# Designing a minibinder against bacterial thioredoxin

The target is bacterial thioredoxin.

Target sequence: MAVTTITAANFQQEILAAQGVVLVDFWAAWCGPCQMLSPVVDEIAEEQPQIKVGKVNVDEQRELASQFQIELIPTLVAFKDGAEVGRLVGVHPKESILALVKK

Starting binder sequence: GNEYEYYMSAEEMLEDLKKQIRFIFRRLGLDGEDFRELKREILERVEEAFREHIEEYGDEFESLMDYFEEIAQEVARFLRRKAR

In silico complex, binder last:
């Protein structure tokens, strides 16, 4: 499944109104650890078509970063049927991320 | 082992850590003039701690990356209390 760029304009539709599991990666270009996590998130999007994957650039989407209280990046936030079910801060292996969304 | 391809030197990690700390200040609303001195002090302390870790334990990537994340989370906890 293609990774969706999430903005203030589409987050209601792409995250809150979405049915099923959504995994959202909050990142910034200056963030080295974010670059380390990005390919792992991309692999999940390819391997798990039932998981919708979105990415939020926190420098471009400051209001979204504030709304979700993002103080550290990278941060992965998992949603199920529009409700946050968990989050992981920092770099994590694929298995830990999949465990987050399979609760 | 390096589970990710090698992305950052120790110096690059320190620069990213400083950027992460500046990000924490911005997210918590502590980026005005009243917090300039606090920001300088924290950045200086973090650099000192990071370099001391390297002197005592070396600069192996995984160990240093774990320390990076530990520092960032400690700073976020500390500054969250200041934001009240």
């Amino acid at each position: 499944m293609a990774v969706t760029t999430i903005t203030a304009a589409n987050f209601q539709q792409e995250i809150l109104a979405a049915q099923g599991v959504v995994l959202v990666d909050f990142w910034a270009a200056w963030c080295g650890p974010c670059q380390m996590l990005s390919p792992v998130v991309d692999e999940i999007a390819e391997e798990q078509p039932q998981i919708k994957v979105g990415k939020v650039n926190v420098d471009e989407q400051r209001e979204l970063a504030s709304q979700f209280q993002i103080e550290l990046i990278p941060t992965l936030v998992a949603f199920k049927d529009g409700a946050e079910v968990g989050r992981l801060v920092g770099v994590h292996p694929k298995e830990s991320i999949l465990a987050l969304v399979k609760k | 082992g390096n589970e990710y391809e090698y992305y950052m030197s120790a110096e690059e990690m320190l620069e990213d850590l400083k950027k992460q700390i500046r990000f924490i200040f911005r997210r918590l609303g502590l980026d005005g003039e009243d917090f300039r001195e606090l920001k300088r002090e924290i950045l200086e302390r973090v650099e000192e701690a990071f370099r001391e870790h390297i002197e005592e334990y070396g600069d192996e990537f995984e160990s240093l990356m774990d320390y990076f994340e530990e520092i960032a989370q400690e700073v976020a906890r500390f500054l969250r209390r200041k934001a009240r």

All structures and changes in binding described here are computed predictions, and none has been checked by experiment.

## Trial 1: Q20I/L28I/R80A

Problem: In binder helix 1, Q20 contacts target L72 and hydrogen-bonds to the I73 backbone, while L28 touches target E71. Binder R80, in helix 3, forms a salt bridge with E71. What does Q20I/L28I/R80A do?

Solution: It brings a large predicted loss, with no reliable binding pose. Isoleucine cannot make a side-chain hydrogen bond, nor alanine a salt bridge, so either may contribute. The starting design remains the incumbent.

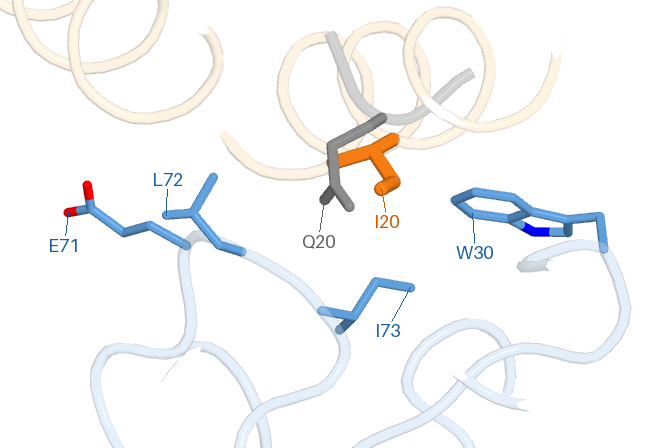
Q20I beside target W30, E71, L72 and I73, with the old side chain gray, the new one orange and target residues blue. Dashes in these pictures mark polar contacts in a single prediction; the text follows the consensus of the predictions, so the two can differ.

## Trial 2: Q20N

Problem: Binder Q20 reaches the target's I73 backbone. What happens when its amide sits on a side chain one carbon shorter?

Solution: Binding is predicted to suffer greatly. N20 keeps the hydrogen bond but leans on target W30 instead of L72, and binder F23, L28 and F68 lose contacts. In this background, the shorter reach may shift the surrounding packing.

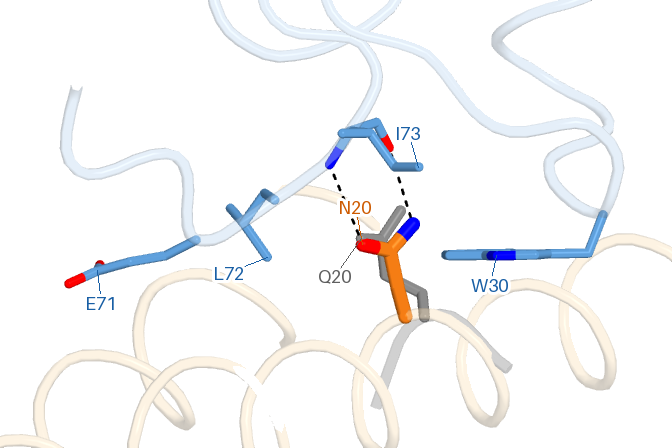
Q20N with target W30, E71, L72 and I73.

## Trial 3: R27Q

Problem: R27, in binder helix 1, lies against target A65 and E71. How does a shorter, neutral glutamine fare?

Solution: R27Q is predicted to improve binding and becomes the incumbent. Q27 touches target I70 and E71 and hydrogen-bonds to the I70 backbone. Binder F23 also reaches I70, while binder R26 gains a hydrogen bond to the target's V58 backbone and a salt bridge with D59. Glutamine probably fits this loop better, letting its neighbours settle closer.

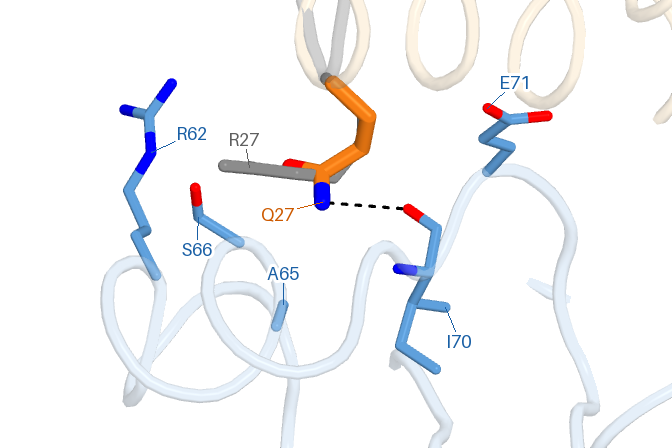
R27Q with target A65, I70 and E71.

## Trial 4: D16N/E69F/A76V

Problem: D16, in binder helix 1, hydrogen-bonds to the target's G32 backbone. In helix 3, E69 grazes target G90 and V91, and A76 touches L72. What follows from changing all three?

Solution: The result is a predicted gain, and all three mutations join R27Q in the incumbent. N16 hydrogen-bonds to the backbone of target W30 and G32 and touches C31. F69 rests on target P33, P74 and G90, and V76 on E71 and L72. Asparagine adds a hydrogen-bond donor and the others add nonpolar surface. Each could help, but their effects cannot be separated.

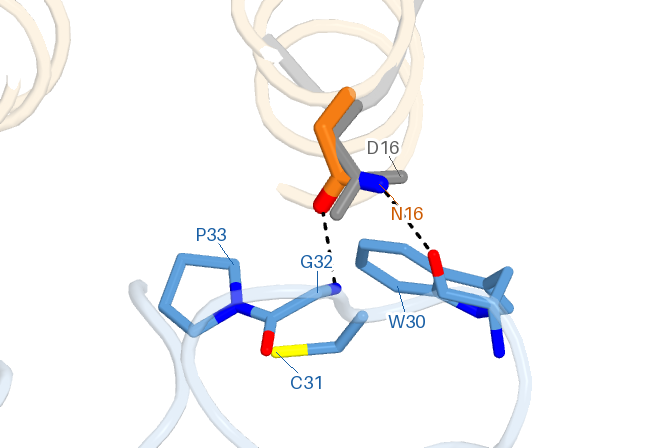
D16N with target W30, C31, G32 and P33.

## Trial 5: E5P

Problem: Binder E5 sits in a loop without lasting target contact. Does proline matter here?

Solution: Predicted binding is essentially unchanged, so the incumbent stays. P5 also makes no lasting contact, and the loop apparently accommodates its rigid ring.

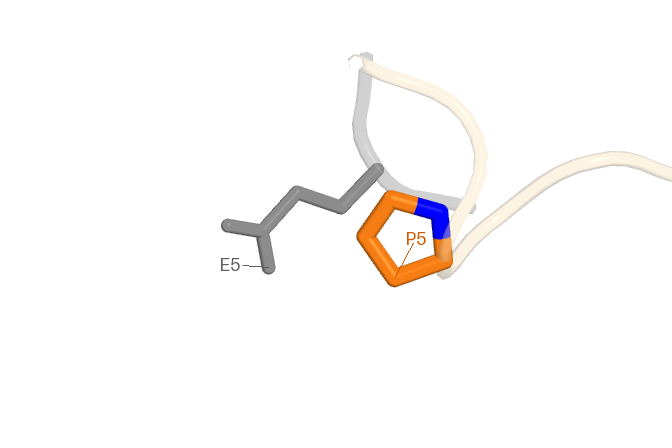
E5P, with the old binder overlaid on the new pose and no target residue near enough to draw.

## Trial 6: Q20N/I24A/M65L

Problem: Binder Q20 holds the target's I73 backbone, and both it and I24 touch L72. M65, in binder helix 3, covers target P33 and M36. How does this combination compare?

Solution: There is no clear predicted change, and the incumbent stays. N20 keeps the hydrogen bond and touches both W30 and L72, A24 only brushes the target, and L65 meets M36 and V91. The earlier cost of Q20N therefore depends on context. Either the incumbent's added contacts or the accompanying mutations may offset it.

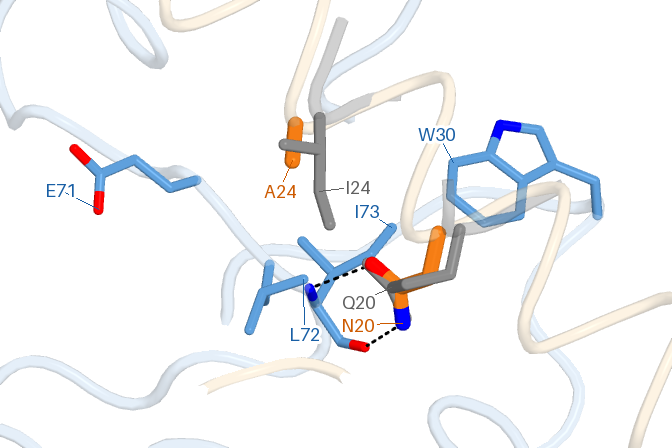
Q20N and I24A with target W30, E71, L72 and I73.

## Trial 7: M65L

Problem: Binder M65 lies on target P33 and M36. What does leucine do on its own?

Solution: Predicted binding holds level, and M65 is retained. L65 keeps M36 but leaves P33, suggesting that either nonpolar side chain serves.

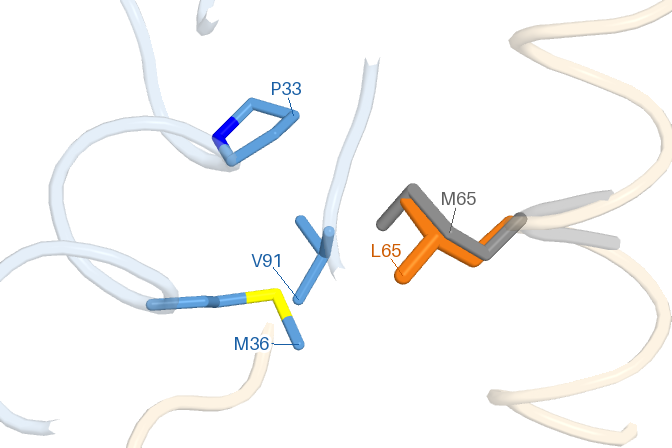
M65L with target P33, M36 and V91.

## Trial 8: K19R/Q20R/Q73R

Problem: Binder K19, in helix 1, rests on target W30. Q20 bonds to the target's I73 backbone, and both it and Q73, in binder helix 3, touch L72. What do three arginines do?

Solution: They are predicted to impair binding severely, leaving no dependable pose. A long, charged side chain at position 20 may fit poorly against the target loop, although this trial does not isolate it.

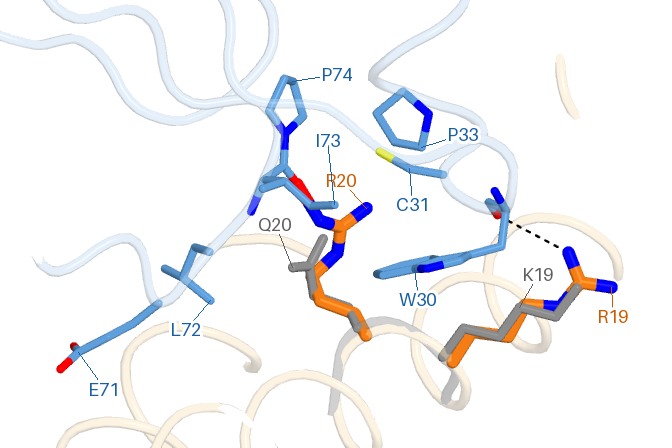
Q20R and K19R with target W30, L72 and I73.

## Trial 9: I24A/F69Y/V76P

Problem: Binder I24 touches target L72, F69 covers P33, P74 and G90, and V76 meets E71 and L72. What is the effect of this trio?

Solution: A predicted loss leaves the incumbent in place. A24 and P76 both let go of L72, while Y69 trades P74 for L72. Proline may distort helix 3, and the tyrosine hydroxyl may suit its nonpolar surroundings poorly. I24A is a weaker suspect, having been tolerated in trial 6.

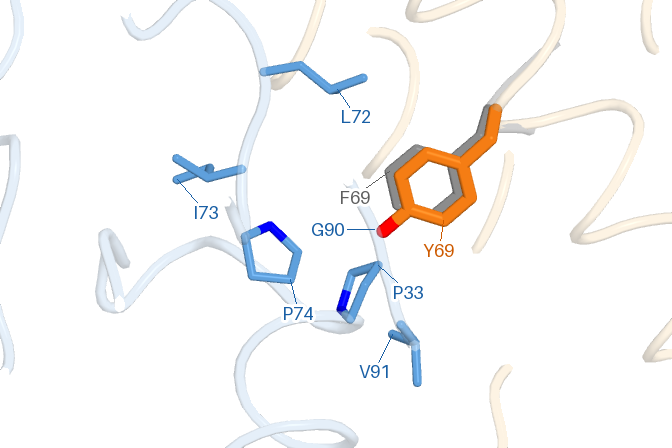
F69Y with target P33, L72, P74 and G90.

## Trial 10: Y7E

Problem: Y7, in a binder loop, has no persistent target contact. Does a negative charge here make a difference?

Solution: The prediction barely moves, and Y7 stays. E7 likewise stays clear of the target, which probably explains the indifference.

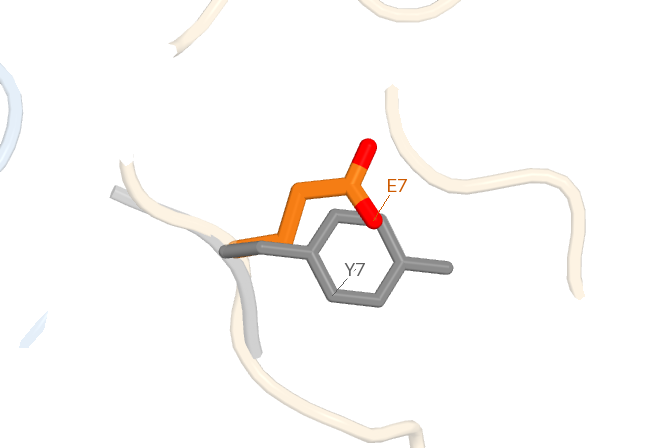
Y7E, with no target residue near enough to draw.

## Trial 11: Y4L/F23A/L28Q

Problem: In the incumbent, loop residue Y4 has no stable target contact. F23, in helix 1, nestles among target W30, V58 and I70 through I73, and L28 touches E71. What happens when all three change?

Solution: The set is predicted to impair binding and is dropped. L4 finds target Q35, but A23 retains only W30, Q28 disengages, and binder R26 loses its bonds to V58 and D59. Removing the ring from a largely hydrophobic pocket is the likeliest cause, though F23A is not tested alone.

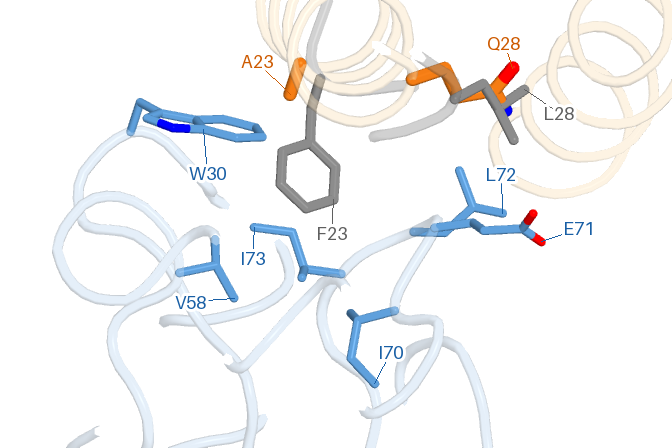
F23A and L28Q with target W30, V58 and I70 through I73.

## Trial 12: A72P

Problem: Binder A72, within helix 3, sits against target L72. How does proline compare?

Solution: The predicted loss is large. P72 hardly reaches L72, and binder F69 slides from target P74 toward V91. Proline lacks the backbone NH that a helix needs, so it probably disturbs this stretch of the binding face.

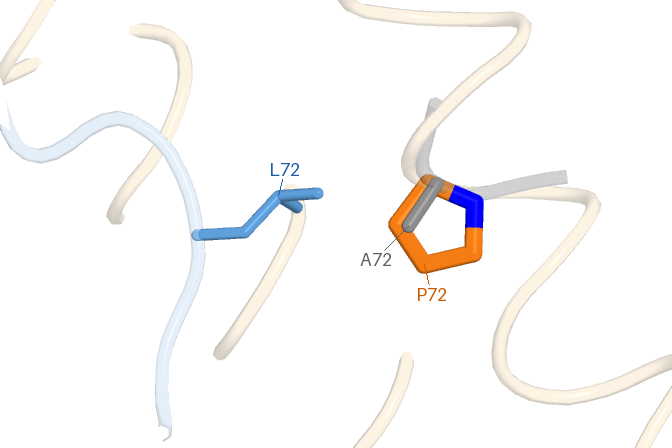
Binder A72P with target L72.

## Trial 13: Q20W

Problem: Binder Q20 touches target L72 and bonds to the I73 backbone. What does a large aromatic ring do here?

Solution: Q20W is predicted to impair binding sharply. W20 still makes the hydrogen bond and contacts target W30, L72 and I73. However, binder F23 loses I70 and L72, and binder M8 loses P33. The bulky ring probably displaces neighbouring packing, so the hydrogen bond alone is not enough.

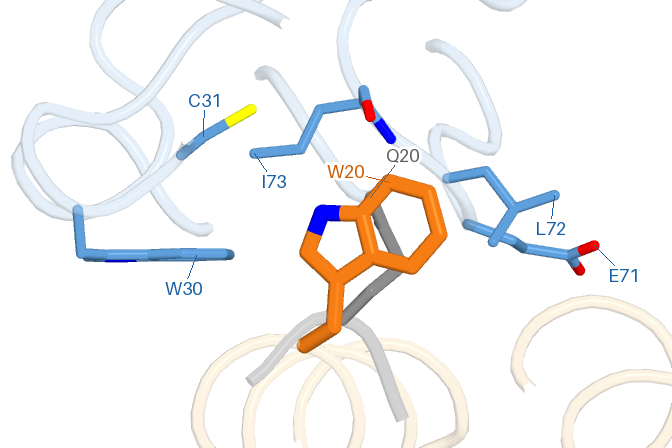
Q20W with target W30, L72 and I73.

## Trial 14: Q73R

Problem: Binder Q73 leans on target L72. What does arginine do as a single mutation?

Solution: Predicted binding is about the same, and Q73 is kept. R73 exchanges the L72 contact for a hydrogen bond to the target's V89 backbone, apparently an even trade. This points to K19R, Q20R or the combination as the source of the loss in trial 8.

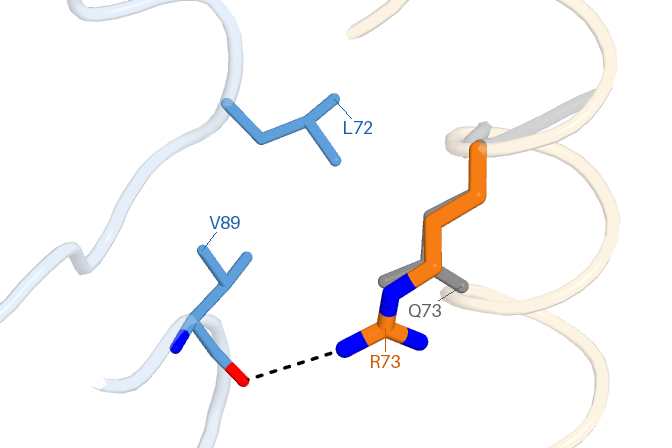
Q73R with target L72 and V89.

## Trial 15: F68Y

Problem: F68, in binder helix 3, rests on target P33. Does adding a hydroxyl matter?

Solution: No real change is predicted, so the incumbent stands. Y68 still lies on P33, suggesting that the shared aromatic ring provides the contact.

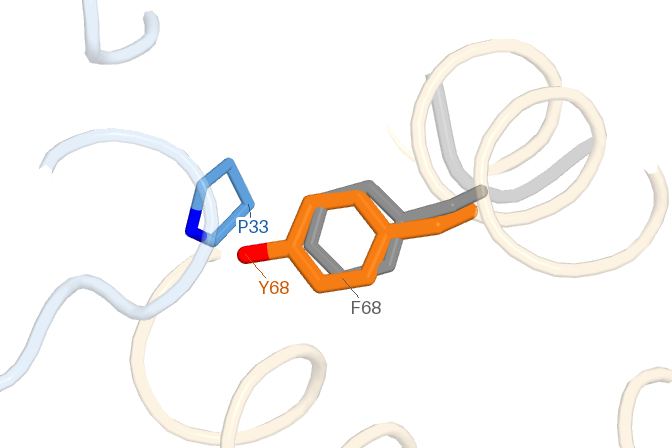
F68Y with target P33.

## Trial 16: I24A/M65L/Y67K

Problem: Binder I24 touches target L72, M65 covers P33 and M36, and Y67, in helix 3, has no regular target contact. How do these mutations add up?

Solution: They are predicted to be roughly neutral and are not adopted. A24 only skims E71 and L72, L65 contacts P33, M36 and V91, and K67 stays off the target. As in trial 6, the bulk of I24 seems dispensable alongside M65L.

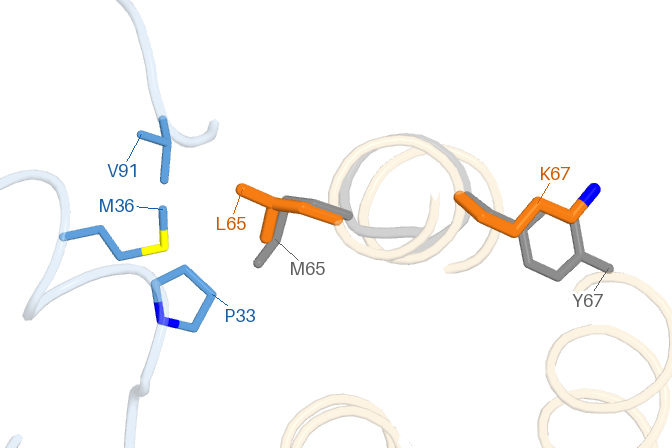
M65L and Y67K with target P33, M36 and V91.

## The resulting design

The best design is the incumbent from trial 4, D16N/R27Q/E69F/A76V. It shows a large predicted gain over the start, with a confidently modelled interface.

Final binder sequence: GNEYEYYMSAEEMLENLKKQIRFIFRQLGLDGEDFRELKREILERVEEAFREHIEEYGDEFESLMDYFFEIAQEVVRFLRRKAR

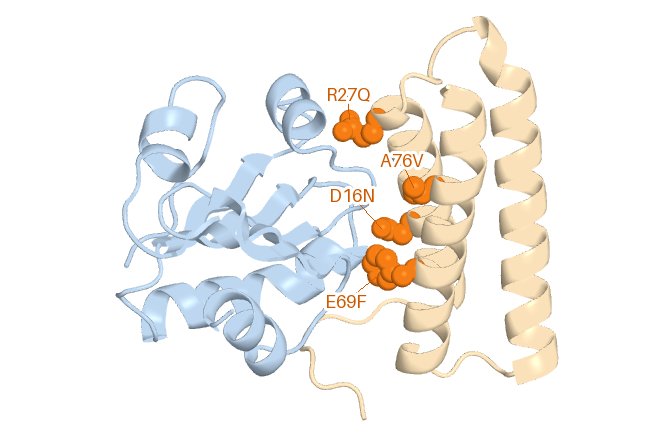
The final complex, with the target pale blue, the binder pale orange and side chains that differ from the start as orange spheres.

## What this target wants from a binder

The predictions favor nonpolar packing around target W30, P33 and L72, combined with hydrogen bonds to exposed backbone. In binder helix 1, that means an aromatic F23 and modestly sized amides: Q20 for the target's I73 backbone, Q27 for I70, and N16 for W30 and G32. Asparagine at position 20 is tolerated only in some contexts. Binder R26 and R80 add modelled salt bridges to target D59 and E71.

In helix 3, the predictions favor methionine or leucine at 65, an aromatic ring at 68, and nonpolar F69, A72 and V76. The support for N16, F69 and V76 applies to them as a group. Binder positions 5, 7 and 73 accept the substitutions tried, as do 24 and 67 in combination with M65L.

The predictions argue against tryptophan at position 20 and proline at 72. Less directly, they warn against isoleucine or arginine at 20, proline at 76, and stripping the ring from position 23.